Biochemist: What surface does this antibody Fv cover on its target, an ANR family transcriptional regulator from Enterobacteriaceae?

Target: MAVYVQESTASSKASPFMSYAFKAVMAEKRGDFQKAAEIWSKALFLSSVVVNREWAGIRIEFCANAARRGWGVVGESEGV

Starting Fv: VH: QVQLQESGPGLVKPSETLSLTCTVSGFSLSSYLPHWVRQAPGKGLEWLGVIFSVGVTYYNTPFTSRLTISVDTSKNQFSLKLSSVTAADTAVYYCARAKHNALEHWGQGTLVTVSS VL: EIVLTQSPDFQSVTPKEKVTITCRASQSVYNYLHWYQQKPDQSPKLLIKHADTLHSGIPSRFSGSGSGTDFTLTINSLEAEDAATYYCQQSYHIPVTFGQGTKLEIK

In silico complex, binder last:
């Protein structure tokens, strides 16, 4: 609930937003921040709910900055 | 009074770069997704691309090597550059915005002709 | 790339009649399907968003329905000012794509 609200005009119970948000979170956990930013941008593209747009937007900014600063370690787990 | 207005040269020579600017008013670019769409004379609508606030872009497949979309939120502007143009790039170019992935507001459009 | 196929390509219709235009997507776009009206020498104008939601300021004679791959735009009691080209557009898959258009004439 705190991480998203169901898209208001979707006819299905699940939204494509959540599918991409989950994939983006998994990329963040791997430290693949460039990929995470790309996946969050797709999630944002699909969202029509303000809180989900805000969530995705915050994560895009974090991941893009993390990628630019060289955070993350290829092939290893990392802390943020 | 939401407005989007395209501006730029109406005539571009083959092999040169087409450059357009969309100036917006009545809203903040930080809250909307800028898109570019074009329409060749007598033809349908063709989506070109979108840009997000952090600089992530998506371009339609035929344009990935030639198209650059950028945004300058301090000037309430976003831009399009299309390199290596040919006569096939002659079209009316529209800027538009989306908040909920529908293109809710469009500019008036500007005709760009690619000719010697 | 998702192909949107509209039907018909062209239709001539008498005022006051009901008009139905269809849009078929080559893959599911869920409800990420929007309808636009374009009159000669004008910008496109959003009519229906997310398959069935009427955009602000659009007359209630316009309605939309469908989900997944099959969508319909309906104009109840056609007005002369409705002569235009109509486009469907999907925004679920990247790249965004438009249908080829349906030209509607009155008479």
């Amino acid at each position: 609930m705190a991480v998203y609200v169901q898209e208001s005009t979707a006819s299905s119970k699940a939204s494509p937003f959540m599918s991409y948000a989950f994939k983006a979170v998994m990329a963040e956990k791997r430290g693949d921040f460039q990929k995470a930013a790309e996946i969050w941008s797709k999630a944002l593209f699909l969202s029509s709910v303000v809180v989900n747009r805000e969530w995705a937007g915050i994560r895009i900014e974090f991941c893009a900055n993390a990628a630019r600063r060289g955070w993350g370690v290829v092939g290893e787990s990392e802390g943020v | 009074q939401v407005q989007l207005q395209e501006s730029g040269p109406g005539l571009v020579k083959p092999s040169e770069t087409l450059s357009l600017t969309c100036t917006v008013s009545g809203f903040s670019l930080s809250s909307y997704l800028p898109h570019w769409v074009r329409q060749a004379p007598g033809k349908g609508l063709e989506w070109l691309g979108v840009i997000f606030s952090v600089g992530v872009t998506y371009y339609n497949t035929p344009f990935t090597s030639r198209l650059t979309i950028s945004v300058d939120t301090s000037k309430n502007q976003f831009s399009l550059k299309l390199s290596s143009v040919t006569a096939a790039d002659t079209a009316v170019y529209y800027c538009a915005r989306a908040k909920h992935n529908a293109l809710e507001h469009w500019g008036q459009g500007t005709l760009v002709t690619v000719s010697s | 790339e998702i192909v949107l196929t509209q039907s018909p390509d062209f239709q001539s219709v008498t005022p006051k009649e009901k008009v139905t235009i269809t849009c078929r997507a080559s893959q599911s776009v869920y409800n990420y399907l929007h309808w636009y009206q374009q009159k000669p020498d004008q910008s496109p104008k959003l009519l229906i968003k997310h398959a069935d939601t009427l955009h602000s300021g659009i007359p209630s004679r316009f309605s939309g329905s469908g989900s997944g791959t099959d969508f319909t735009l309906t104009i109840n009691s056609l007005e002369a000012e409705d002569a235009a080209t109509y486009y469907c557009q999907q925004s679920y898959h990247i790249p965004v794509t438009f249908g080829q258009g349906t030209k509607l004439e009155i008479k």

Structural biologist: A mostly helical patch, including L44, F45 and L46, the adjoining loop and P16. Calculations, rather than measurements, supply both the structures and the verdict on each substitution. Numbering is sequential along each chain, and antibody residues are marked VH or VL.

Biochemist: What does VL Y92L do?

Structural biologist: The tyrosine rests against target L46, and its backbone hydrogen-bonds to K42. Predicted binding is essentially unchanged, so the starting Fv remains the working design. Leucine contacts P16 and L46, and the antibody shifts, bringing VH H35 against F45 and VH Y58 against K42.

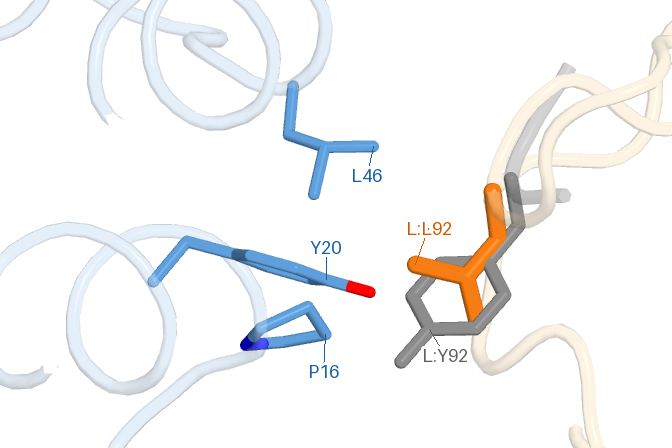
VL Y92L beside P16, Y20 and L46, with the old side chain gray, the new one orange and target residues blue. These views use one predicted model apiece and draw its polar contacts as dashes; some don't hold up in repeat predictions, and the text doesn't count them.

Biochemist: And VL S91W+I94D?

Structural biologist: The serine grazes target F45 and L46, while the isoleucine lies against F45. This mutant comes out behind in the prediction and cannot be placed reliably. Either added bulk or a charge beside the phenyl ring could be responsible.

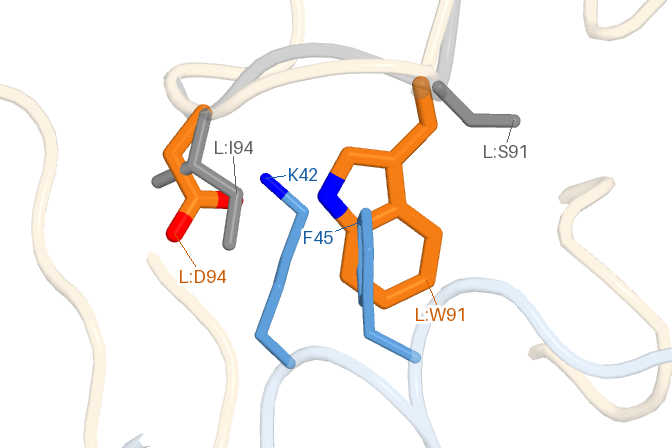
VL S91W+I94D overlaid on the earlier design's pose, with target K42 and F45.

Biochemist: What about VH S53K?

Structural biologist: That serine has no consistent target contact. The predicted effect is neutral, and serine stays. The mutant's placement is too uncertain to show what lysine does.

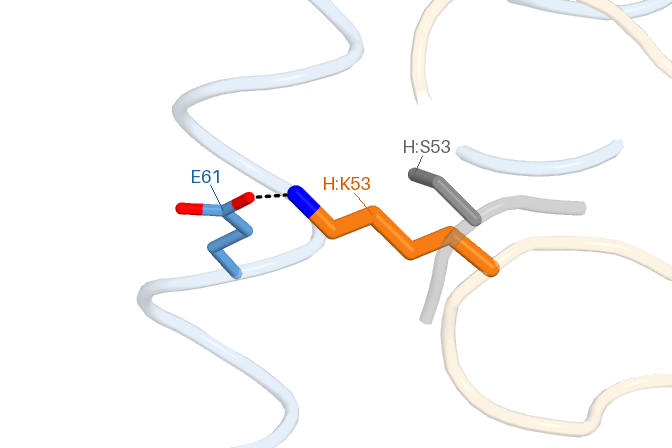
VH S53K with target E61.

Biochemist: How does VH V56I+H100S fare?

Structural biologist: The valine makes no steady contact, and the histidine leans on target S48. Predicted binding is improved, making this the working design. Isoleucine reaches A37 and S41, while serine only brushes S47, S48 and R53. The extra carbon may fill space against the helix, but neither substitution can be credited alone.

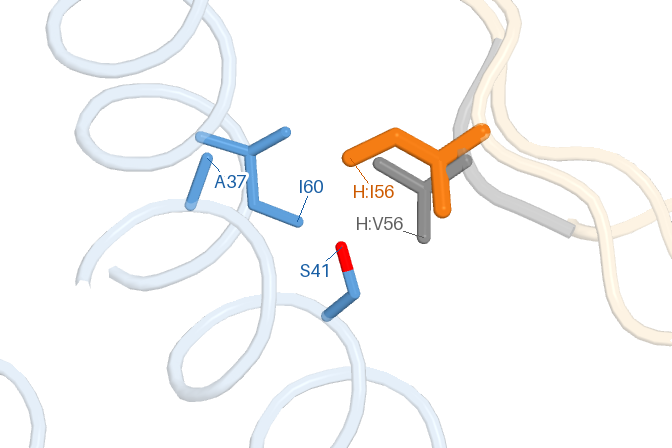
VH V56I with target A37, S41 and I60.

Biochemist: What happens with VL Y32R?

Structural biologist: The tyrosine covers target P16 and L46 and hydrogen-bonds to the L46 backbone. Arginine is predicted to destabilize the complex greatly, and no dependable arrangement emerges. A flexible, charged side chain probably replaces that ring poorly on nonpolar surface.

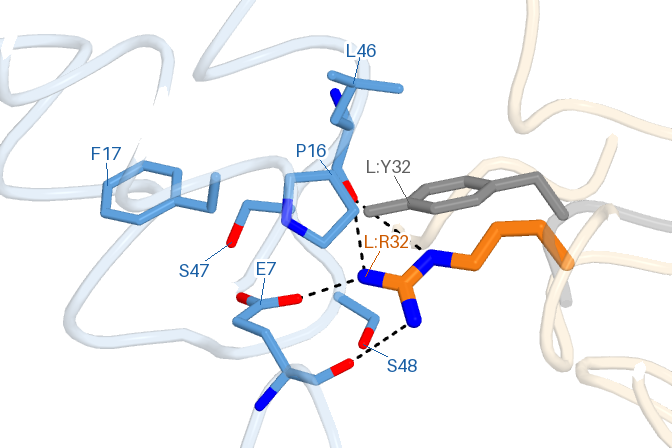
VL Y32R with target P16, F17, L46 and neighbors.

Biochemist: And VH L33V?

Structural biologist: The leucine touches target L44 and F45. The substitution is computed to be unfavorable. Valine keeps L44 but loses F45, suggesting insufficient reach, even though VH S100 gains contact with S48.

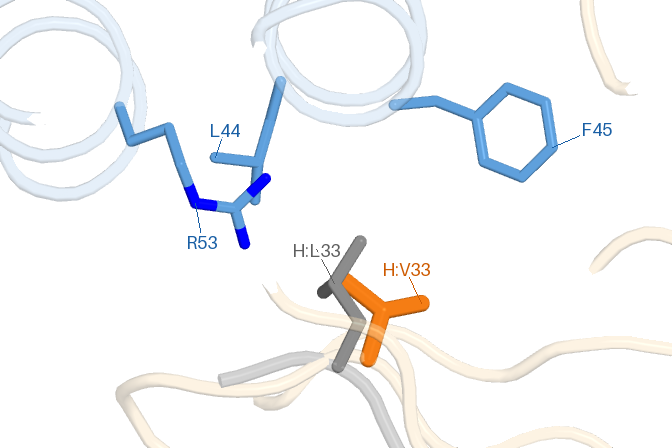
VH L33V with target L44, F45 and R53.

Biochemist: What of VL V96W?

Structural biologist: The valine sits against target F45. Predicted binding is sharply reduced. There is no trustworthy model of the contacts, but the indole may be too large for the space beside F45.

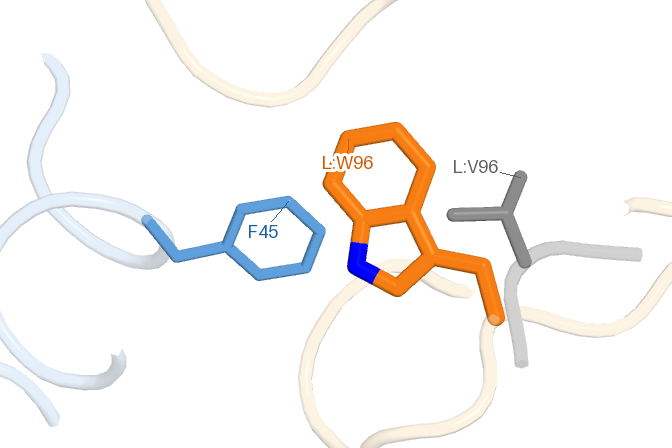
VL V96W with target F45.

Biochemist: What does VH N101G change?

Structural biologist: The asparagine hydrogen-bonds to the backbone of target F45. The mutant comes out about level in the prediction and is not kept. Glycine hardly reaches F45, but other contacts may compensate: VH V50 meets F45, the VH S31 backbone hydrogen-bonds to R53, and VH S100 to the L46 backbone.

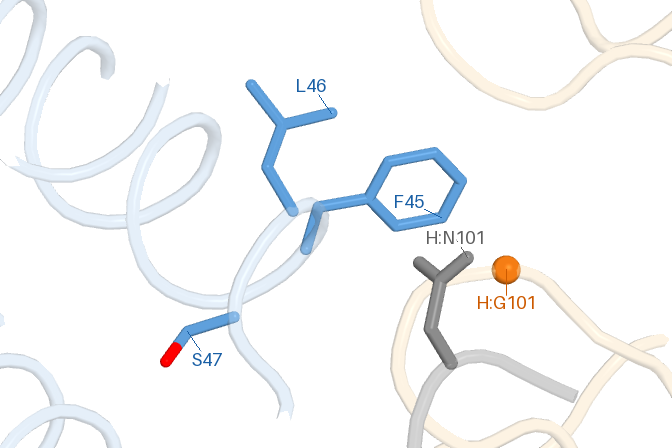
VH N101G with target F45, L46 and S47.

Biochemist: And VH N101W?

Structural biologist: This replaces the same asparagine, with its bond to target F45. The predicted effect is strongly negative, and the binding geometry is unresolved. Since glycine is tolerated, crowding is a likelier cause than the missing hydrogen bond.

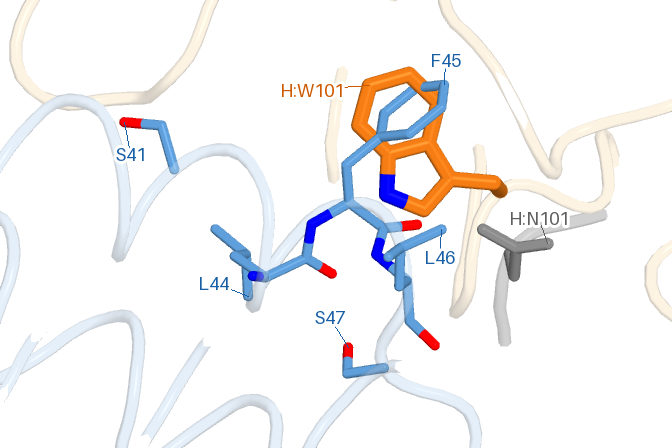
VH N101W overlaid on the earlier design's pose, with target L44, F45, L46 and neighbors.

Biochemist: What does VL Y92L do in the current working design?

Structural biologist: Here the tyrosine contacts target P16 and L46, with its backbone bonded to K42. The mutant comes out ahead in the prediction and becomes the working design. Leucine keeps both nonpolar contacts without the hydrogen bond, which does not explain the gain. Its earlier neutral result suggests a dependence on VH V56I+H100S.

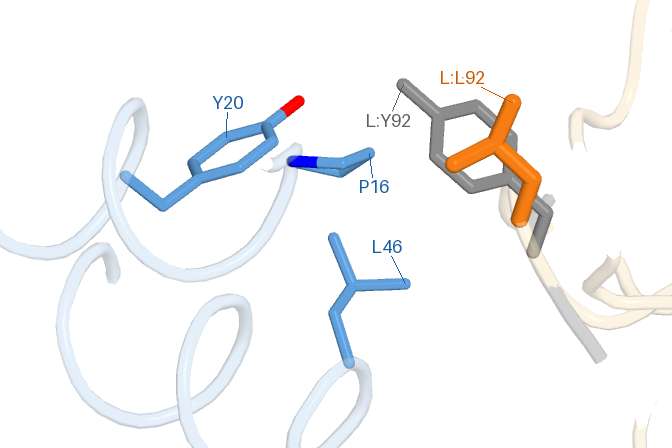
VL Y92L with target P16, Y20 and L46.

Biochemist: How about VH N101I + VL S91Y?

Structural biologist: Both original residues touch target F45, and the asparagine also bonds to its backbone. The pair is computed to be highly unfavorable, with no reliable placement. Two bulkier side chains may overfill this region, though their effects cannot be separated.

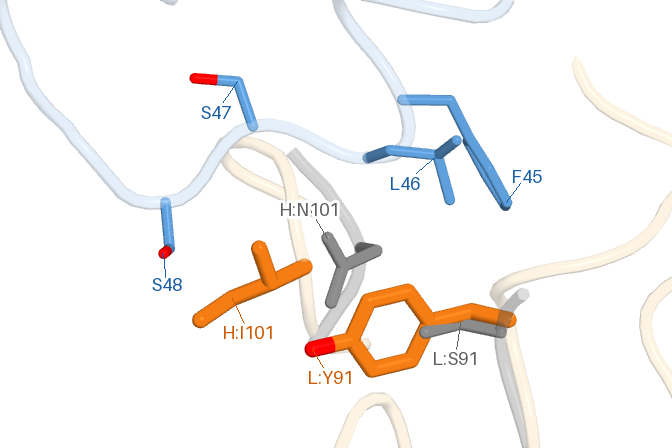
VH N101I + VL S91Y with target F45, L46, S47 and S48.

Biochemist: And VH S100F + VL L92W?

Structural biologist: The serine now touches target F45 and hydrogen-bonds to the S47 backbone, while the leucine meets P16 and L46. This mutant falls far behind in the prediction. Its contacts are uncertain, but losing the hydroxyl or accommodating either aromatic group could be costly.

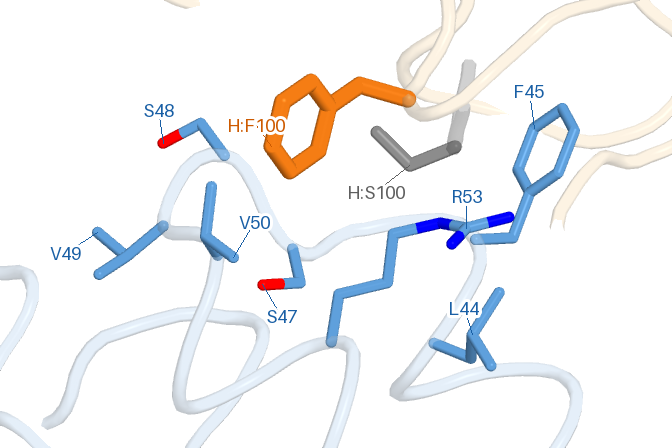
VH S100F with target F45, S47, S48 and neighbors.

Biochemist: What comes of VH L33V + VL H50M?

Structural biologist: The leucine rests on target L44, and the histidine skims S48. Predicted binding is reduced. Valine scarcely reaches L44, methionine only skims S48, and VH N101 loses both its packing and its hydrogen bond with F45. Given its earlier result, valine may account for this without methionine.

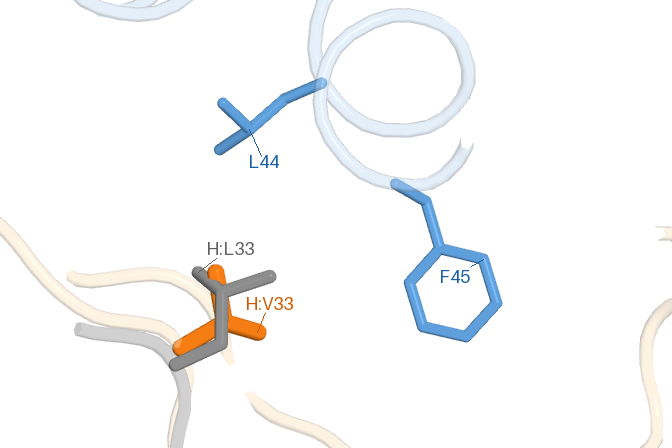
VH L33V with target L44 and F45.

Biochemist: What about VL S91A?

Structural biologist: The serine lies against target F45. Alanine is predicted to stabilize the complex and joins the working design. It touches F45 and L46 only lightly, while VH Y58 gains a hydrogen bond to the K42 backbone. Removing a hydroxyl beside nonpolar residues may let the interface settle better.

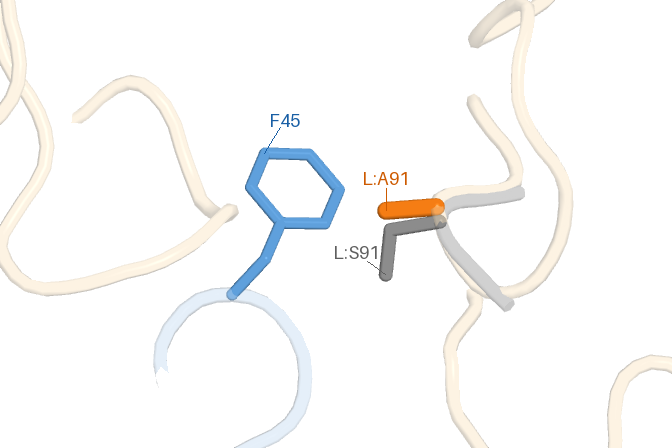
VL S91A with target F45.

Biochemist: How does VH F52W+I56N fare?

Structural biologist: The phenylalanine covers target S41, L44 and F45, and the isoleucine covers A37, E38 and S41. The predicted effect is strongly negative, leaving no convincing bound model. A larger ring might fit poorly, or the polar asparagine might sacrifice packing along the helix.

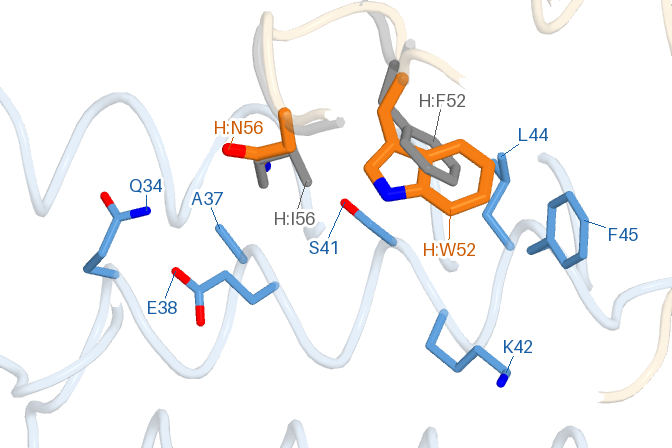
VH F52W+I56N overlaid on the earlier design's pose, with target A37, S41, F45 and neighbors.

Biochemist: And VH L33I+T57W?

Structural biologist: The leucine contacts target L44, whereas the threonine has no regular partner. Predicted binding is greatly reduced. Isoleucine keeps L44, and tryptophan finds no steady contact. VL A91 gains packing with F45, but VH V54 loses I60 and A64, and VH Y58 loses its K42 hydrogen bond. Either substitution might be displacing CDR-H2.

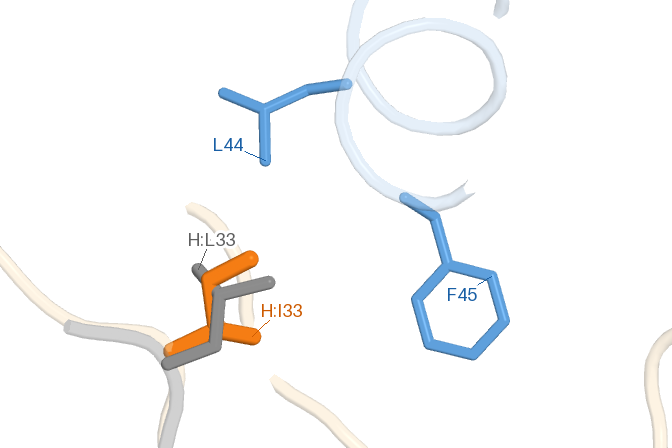
VH L33I with target L44 and F45.

Biochemist: What does VH L33Y do?

Structural biologist: Again the leucine starts against target L44. Tyrosine is computed to be very unfavorable. It still touches L44, while VL A91 gains contact with F45 and VL I94 with K42, so the contacts do not explain the loss.

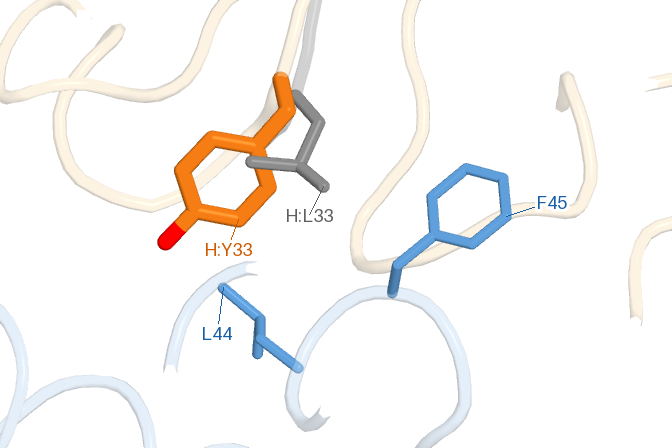
VH L33Y with target L44 and F45.

Biochemist: Which design is best overall?

Structural biologist: The one carrying VH V56I+H100S and VL S91A+Y92L. It comes out far ahead of the start in the prediction, with moderate confidence in its modelled interface.

Final Fv: VH: QVQLQESGPGLVKPSETLSLTCTVSGFSLSSYLPHWVRQAPGKGLEWLGVIFSVGITYYNTPFTSRLTISVDTSKNQFSLKLSSVTAADTAVYYCARAKSNALEHWGQGTLVTVSS VL: EIVLTQSPDFQSVTPKEKVTITCRASQSVYNYLHWYQQKPDQSPKLLIKHADTLHSGIPSRFSGSGSGTDFTLTINSLEAEDAATYYCQQALHIPVTFGQGTKLEIK

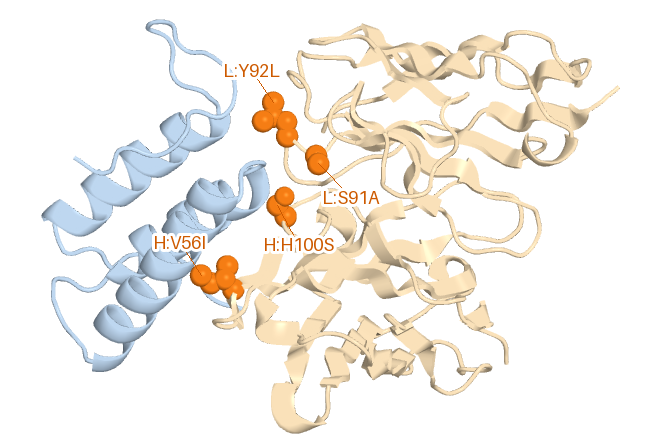
The final complex, with the target pale blue, the binder pale orange and side chains differing from the start as orange spheres.

Biochemist: So what does this target want from a binder?

Structural biologist: The predictions favor a close, largely nonpolar fit around target F45, supplied by VH H35 and F52 with VL I94 and V96. Against target P16 and L46, they favor tyrosine at VL 32, offering both a ring and a hydrogen bond, and leucine at VL 92 in this background. Beside L44, leucine at VH 33 is preferred to valine or tyrosine.

They also favor isoleucine at VH 56 along the helix, together with serine at VH 100 near the loop. That serine, VH Y58 and VH N101 all hydrogen-bond to the target's backbone. Compact residues suit two positions beside F45: alanine at VL 91, and asparagine or glycine at VH 101.

Above all, the predictions argue against added bulk around F45, most clearly tryptophan at VL 96 or VH 101, and against trading the VL Y32 ring for arginine.